User: What surface does this minibinder cover on its target, the DNA-directed RNA polymerase sigma-70 factor from Echinicola pacifica?

Target: MIMGDTTFSDTYILDRIRQGDQKSFDRLYQHYWEILYRSAYSRIKSHDLAEDIVQEVFMDIWKRRSTLKIKGSIKVYLLTAVKYHIFKLVQEMHLHEELDLAKLSLSRLQENTVELDDIYQLIEHSLEKLPSSHAAIFQMHRMEGMSIPEVSDALQMAPQTIYNALSRITKQLKNELKGYYTLFL

Starting binder: SIERLFAIAYYLARRAERKGDPELRPLVFALFILKSILEESPDEEERRPFLRLFRIVLEELARRLQ

Co-folded model of the target and the binder:
């Protein structure tokens, strides 16, 4: 081009982000956040929810950056991701109303409040017994959505070790909660 | 469906993390532990009490995020 082009190309910036370049990621965010925000806000009519959706879209990109494959336009990909998150949010809102109705039914029984406190204590005590490596594995895989290969690479652990830890955590807590449920529910 | 409940749990957990409220952290941990138990329990009778607990914790998290 004869005229100065000061914008990054989509393919260049994606390659940099894939390699962990945070400056390129920040530039991607700065370039697209307003378009995504306007798209989200036009559909959901809430500042807080629209901001949440835009942040979720970019957090997903950063989290999956090493395996990110975008065919075609980054803009189209990002706008499609916004629509996906709006769809999930709308389903969540409908389910939230259903949960509120069910909670009104259940909350008239003080039993739910007692169960919740007991469950907290059981889970907190069980988590305190876990090795720090097990807690990290659970956080990365179950809560942050990292794949087993991604956790394996991050922690320098064999995948079988990760599977065994997850199974042990789940089995321990299942047995404790089952014991509680049998005795008090 | 149970997949729908899992999607809602994931979304609410991310909202709770953004708020940074330490009182929400045990609810988030409980949800993901119960999700893990449900995914590894193929028998419907075995899943039933854990699904009931999952709904109770999910309802409370949703309430606190309102």
């Amino acid at each position: 081009m004869i005229m100065g082009d000061t914008t990054f190309s989509d393919t260049y910036i994606l390659d940099r982000i894939r390699q962990g370049d945070q400056k390129s990621f920040d530039r991607l965010y700065q370039h697209y956040w307003e378009i995504l925000y306007r798209s989200a806000y036009s559909r959901i009519k809430s500042h807080d929810l629209a901001e949440d959706i835009v942040q979720e879209v970019f957090m997903d990109i950063w989290k999956r950056r090493s395996t990110l494959k975008i065919k075609g336009s980054i803009k189209v990909y990002l706008l499609t991701a916004v629509k996906y998150h709006i769809f999930k949010l709308v389903q969540e809102m409908h389910l939230h109303e259903e949960l509120d109705l069910a909670k009104l039914s259940l909350s008239r029984l003080q039993e739910n409040t007692v169960e919740l406190d007991d469950i907290y204590q059981l889970i907190e005590h069980s988590l305190e017994k876990l090795p720090s490596s097990h807690a990290a594995i659970f956080q990365m895989h179950r809560m942050e959505g990292m794949s087993i290969p991604e956790v394996s690479d991050a922690l320098q652990m064999a995948p079988q070790t990760i599977y065994n830890a997850l199974s042990r955590i789940t089995k321990q807590l299942k047995n404790e909660l089952k014991g509680y449920y049998t005795l008090f529910l | 469906s149970i997949e729908r409940l899992f999607a809602i749990a994931y979304y609410l957990a991310r909202r709770a993390e953004r708020k940074g409220d330490p009182e929400l952290r045990p609810l988030v941990f409980a949800l993901f532990i119960l999700k893990s138990i449900l995914e590894e329990s193929p028998d419907e009778e075995e899943r039933r009490p854990f699904l009931r607990l999952f709904r109770i914790v999910l309802e409370e998290l949703a309430r606190r995020l309102q």

Reply: It covers a largely hydrophobic, helical surface that includes target I119, Y120, I123, F138, L173 and L177, alongside the charged R142 and K174. The 66-residue binder starts out touching it with helices 2 and 3. Every structure and outcome here is computed, with nothing measured.

User: Take that design as the template, meaning the best so far. Would you expect E3A/E40D to destabilise the complex?

Reply: No, stability likely stays about the same, and the template stands. Position 3 in helix 1 goes from no steady contact to grazing the target around K45. In helix 2, the shorter D40 retains glutamate's salt bridge to target R142 and its contact with T170, although the pose shifts.

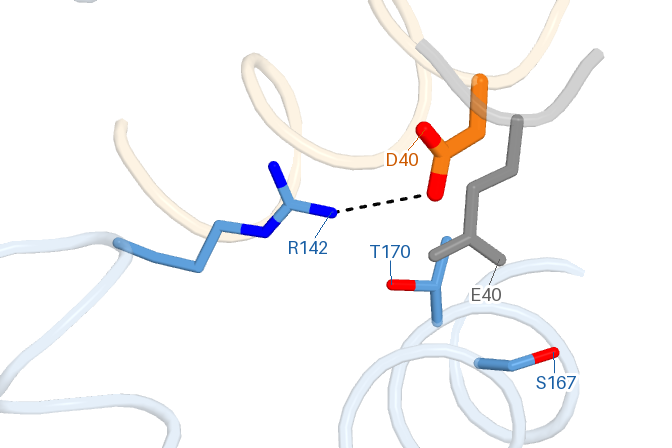
E40D beside target R142 and T170, with the old side chain gray, the new one orange and target residues blue. Dashes in these pictures mark polar contacts in a single prediction; some don't hold up in repeat predictions, and the text doesn't count them.

User: Classify E3A/E59Q as affinity-enhancing, affinity-reducing or neutral.

Reply: Neutral, by prediction, so neither change is kept. A3 only brushes target L49. In helix 3, E59 rests on target L99, whereas the uncharged Q59 skims H94, E97 and L101.

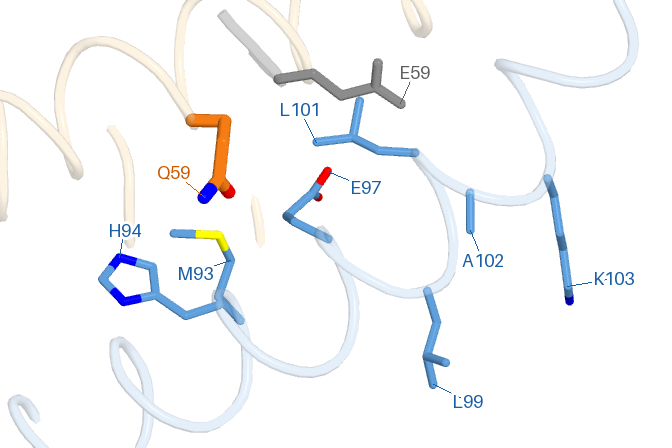
E59Q with target H94, E97, L99 and L101.

User: True or false: R55A/E59Q would boost affinity.

Reply: True, predicted affinity goes up, and this becomes the template. In helix 3, R55 has no steady partner, but A55 meets target L99, while Q59 moves to L95. The pose shifts, and binder R4 gains a salt bridge to target E98. Alanine plausibly suits this leucine patch better than a long, charged arginine, though no trial tests R55A alone.

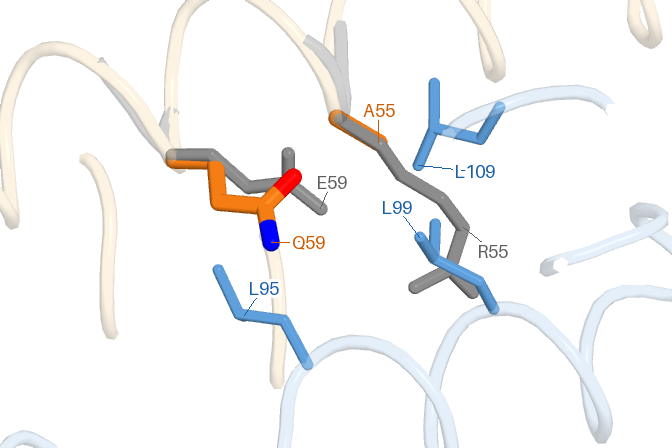
R55A/E59Q near target L95 and L99, with the old binder laid onto the new pose.

User: Would you expect R4W/F50D/R52L/Q59L to destabilise the complex?

Reply: Yes, it is likely much less stable, so the template stays. The variant cannot be placed reliably, leaving its contacts unknown. In the template, R4 pairs with target E98, R52 touches target L104 and L109, and Q59 touches target L95. Binder F50 in helix 3 lies against target K174, L177 and K178. Losing that ring or the salt bridge could matter.

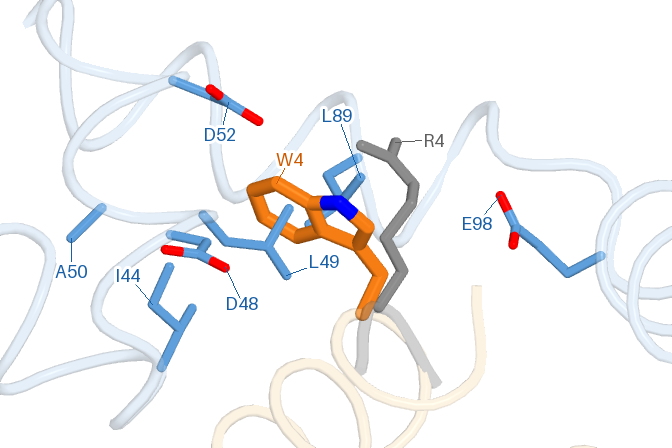
R4W near target L49 and E98, with the variant laid onto the earlier design's pose.

User: How would you classify the effect of L12I/F50H/L53V/E60P on affinity?

Reply: Affinity-reducing in the prediction, and it is dropped. Again there is no trustworthy pose. The original L12, F50, L53 and E60 touch target V90, the L177 patch, L185 and L116, respectively. Histidine is more polar than phenylalanine, and proline may disrupt helix 3, but neither can be singled out.

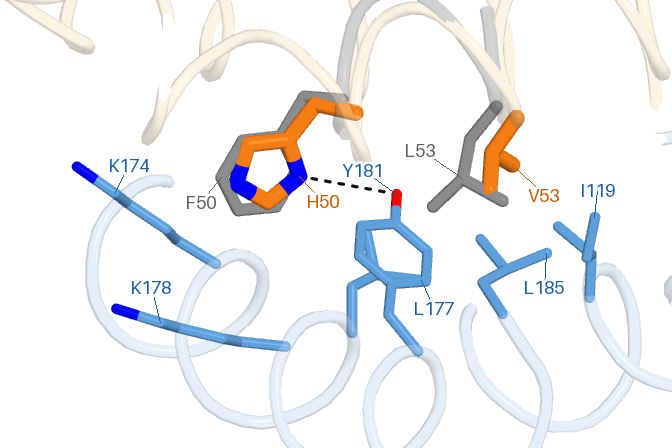
F50H/L53V with target I119, K174, L177 and L185.

User: True or false: Y10W/F29T would boost affinity.

Reply: True, computed affinity rises, and both changes join the template. In helix 1, W10 keeps tyrosine's contacts with target R43, I44 and K45, reaches E144 and G145, and hydrogen-bonds to the S42 backbone. In helix 2, F29 leans on target M143, which T29 only grazes. Binder A30 and V57 gain contact with target Y120, while R4 loses its salt bridge. The broader ring may help, as may the room freed at position 29.

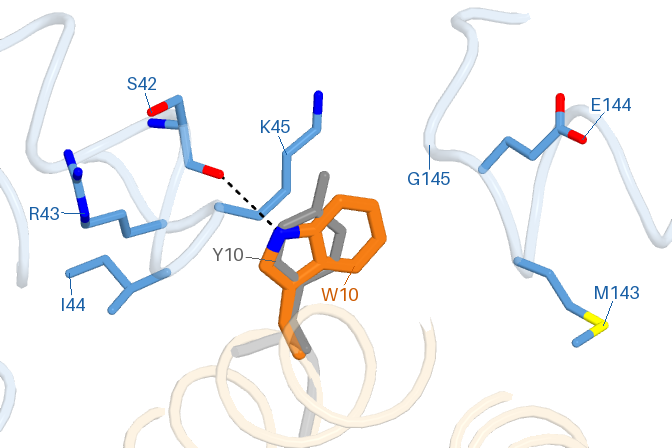
Y10W among target S42, R43, I44, K45, E144 and G145.

User: Would A7Y/R52N destabilise the complex?

Reply: Yes, likely severely, so it is discarded. A7 in helix 1 touches target I44, and tyrosine extends to I86 and V90, but binder W10 loses its hold on target S42, I44 and G145. N52 removes a positive charge near target R108 while nearly losing L104. Bulk at position 7 may be displacing W10.

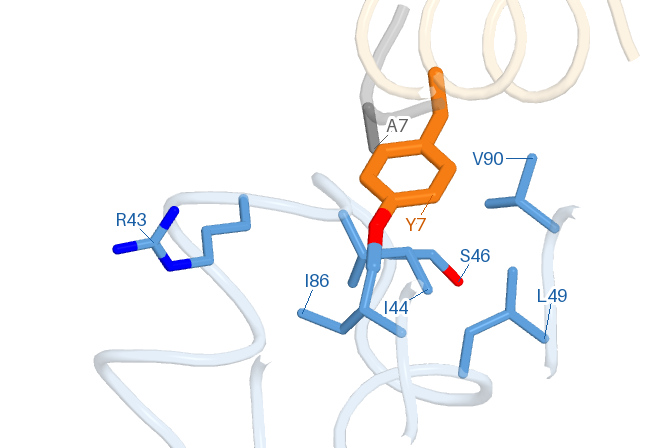
A7Y with target I44, I86 and V90.

User: Is P49N/L58A affinity-enhancing, affinity-reducing or neutral?

Reply: Strongly affinity-reducing, as modelled, and the template holds. Both changes lie in helix 3. N49 touches target Y181 as proline does, but A58 loses leucine's contact with target M93. Binder W10 and R14 also lose hydrogen bonds to the target backbone. The missing leucine is a plausible cause, though not an isolated one.

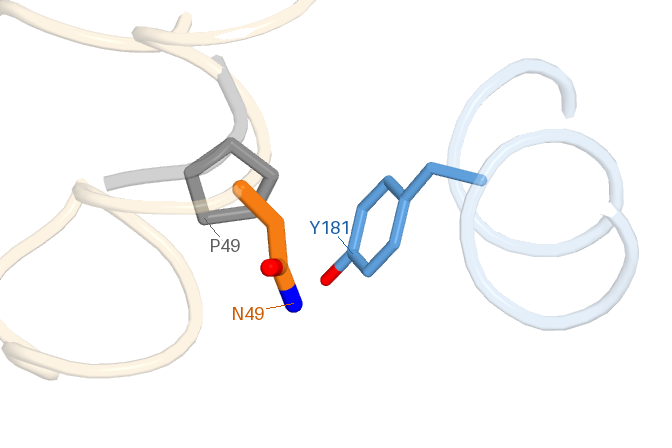
P49N beside target Y181.

User: True or false: L53Q would boost affinity.

Reply: False; expected affinity goes down, so leucine stays. Q53 in helix 3 still touches target I119 and adds Y181, but binder A30 and V57 come away from target Y120. A polar amide probably suits this hydrophobic patch less well.

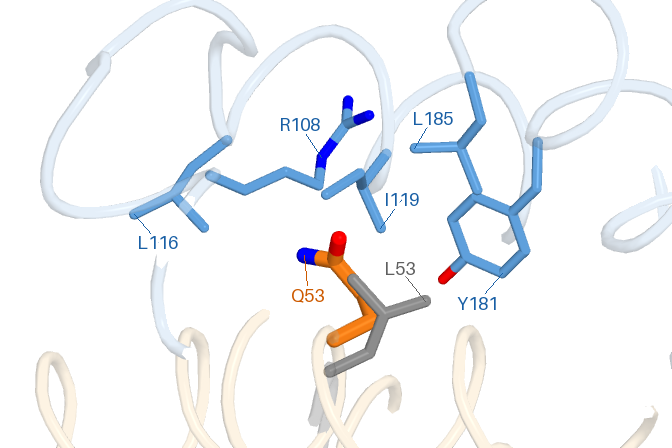
L53Q with target I119 and Y181.

User: Would you expect I8Q/E39I to destabilise the complex?

Reply: Yes, the predicted loss is large, and neither change is kept. I8 in helix 1 sits against target L89, V90 and M93, whereas Q8 meets L95 in a shifted pose. In helix 2, E39 forms a salt bridge with target R142, while I39 finds no steady partner. Each swap seems mismatched, putting a polar group by hydrophobic residues or a hydrocarbon by a charge.

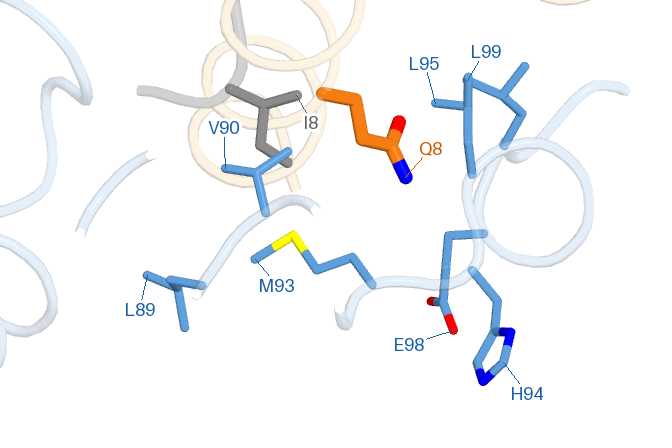
I8Q with target L89, V90, M93 and L95.

User: Classify A7L by its effect on affinity.

Reply: Sharply affinity-reducing, by prediction, so alanine stays. Leucine keeps target I44 and adds V90 and M93, but the pose shifts and binder W10 again loses target S42 and I44. This lone change echoes the tyrosine trial, suggesting that position 7 has little room to spare.

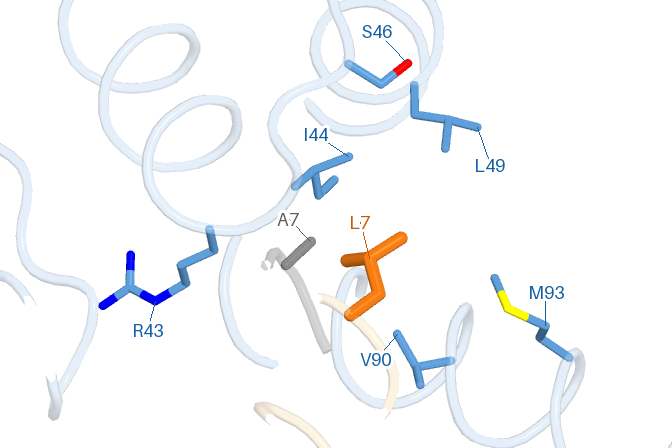
A7L with target I44, V90 and M93.

User: True or false: I56A would boost affinity.

Reply: True, modelled affinity goes up, and A56 enters the template. I56 in helix 3 presses on target L116, whereas alanine only brushes L106, L109 and L116. Binder R4 regains its salt bridge to target E98, and L58 meets target L95. Trimming this side chain may let other parts of the binder settle better.

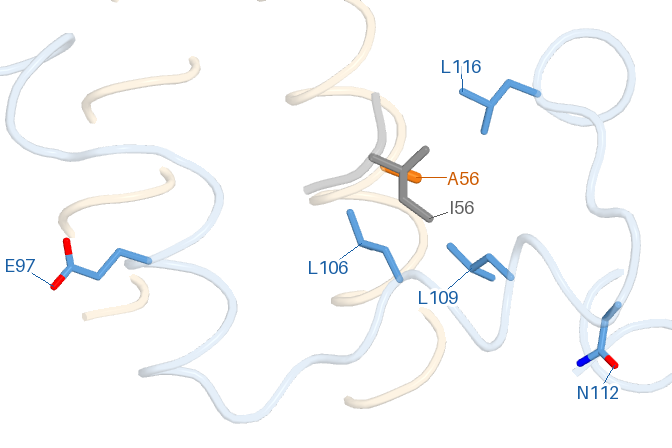
I56A near target L106, L109 and L116.

User: Would R4F/S36Y/P49V/F50V destabilise the complex?

Reply: Yes, likely by a wide margin, so the template is unchanged. F4 keeps target M93 but forfeits the E98 salt bridge. Y36 in helix 2 preserves serine's hydrogen bond to target R142 and adds another to T170. V49 touches target L185 as well as Y181, while V50 leaves target K174, L177 and K178 for Y181. The pose shifts, and the new contacts apparently cannot offset the losses.

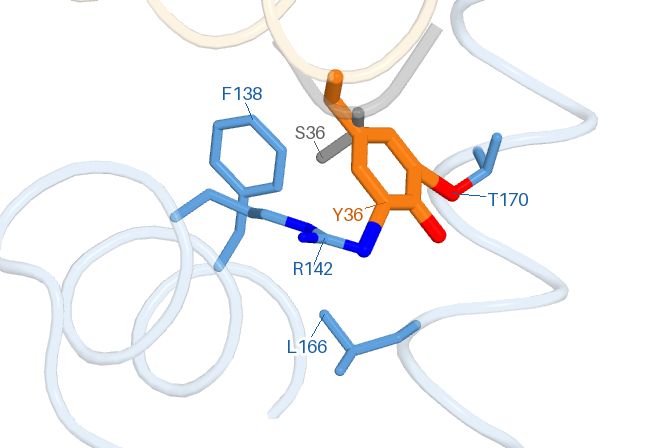
S36Y with target R142 and T170.

User: Is A13K affinity-enhancing, affinity-reducing or neutral?

Reply: It is predicted to be affinity-reducing and is not kept. A13 in helix 1 has no steady contact, whereas lysine hydrogen-bonds to the backbone of target M143. Binder R14 loses its own bond there, and W10 loses its bond to target S42, so the gain may come at the neighbours' expense.

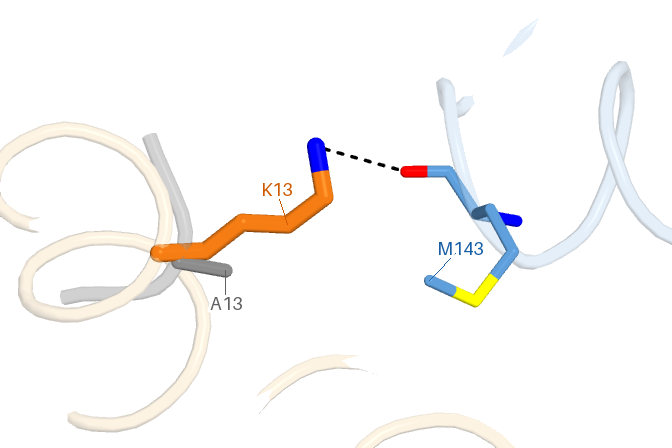
A13K beside target M143.

User: True or false: I8L/R14D/I33A/P49G would boost affinity.

Reply: True, predicted affinity rises, making this the template. Position 8 moves from target M93 to L95 and L99, and position 14 trades its bond to target M143 for contact with F87. In helix 2, A33 keeps target I123 and L173 but loses F138. G49 only skims target Y181, on which proline rests. Binder F6 takes over target I44 and K45 from W10, whose hydrogen bond moves from the target's S42 backbone to that of R43. These contacts do not reveal which change helps.

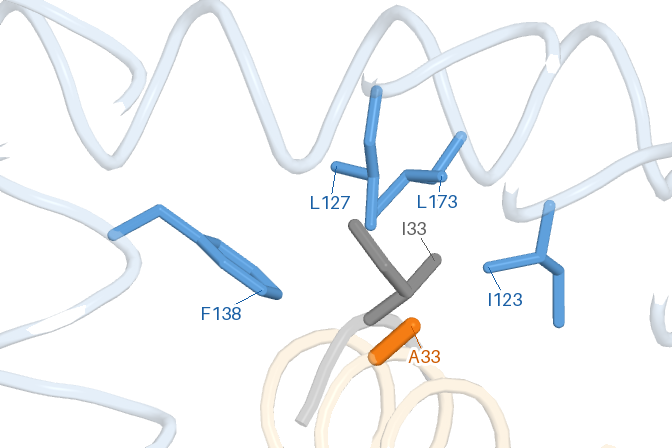
I33A with target I123, F138 and L173.

User: Which design is best overall?

Reply: That template, which carries I8L/Y10W/R14D/F29T/I33A/P49G/R55A/I56A/E59Q. It is predicted to bind far better than the start, with a confidently modelled interface.

Final binder: SIERLFALAWYLADRAERKGDPELRPLVTALFALKSILEESPDEEERRGFLRLFAAVLQELARRLQ

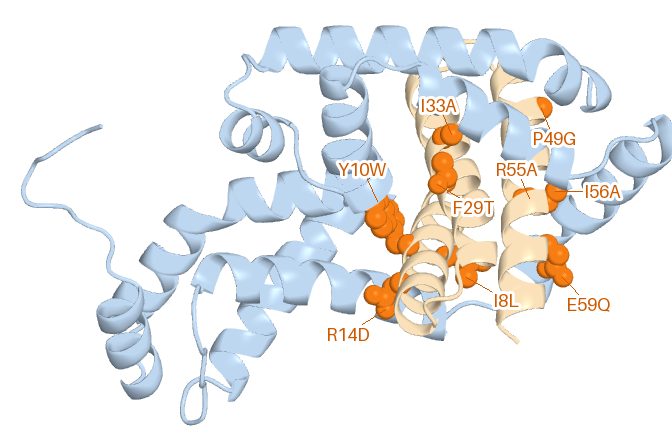
The final complex, with the target pale blue, the binder pale orange and side chains that differ from the start as orange spheres.

User: What does this target want from a binder?

Reply: The predictions favor contact from all three helices. In helix 1, they favor a small residue at 7, a hydrophobic one at 8 facing target L95 and L99, and tryptophan at 10 against target R43 and M143. In helix 2, acids at 39 and 40 pair with target R142, while P26, L27 and A30 cover target Y120. In helix 3, they favor phenylalanine at 50 against target L177, leucines at 53 and 58 against target I119 and L99, and alanines at 55 and 56 by target L101 and L106.

They disfavor bulk at binder position 7, lysine at 13 and glutamine at 53. Every trial replacing F50 also fares worse, though that lesson, like most here, rests on combined changes. Extra contacts alone are a poor guide: the predictions favor side chains that fit while leaving room for the rest of the binder.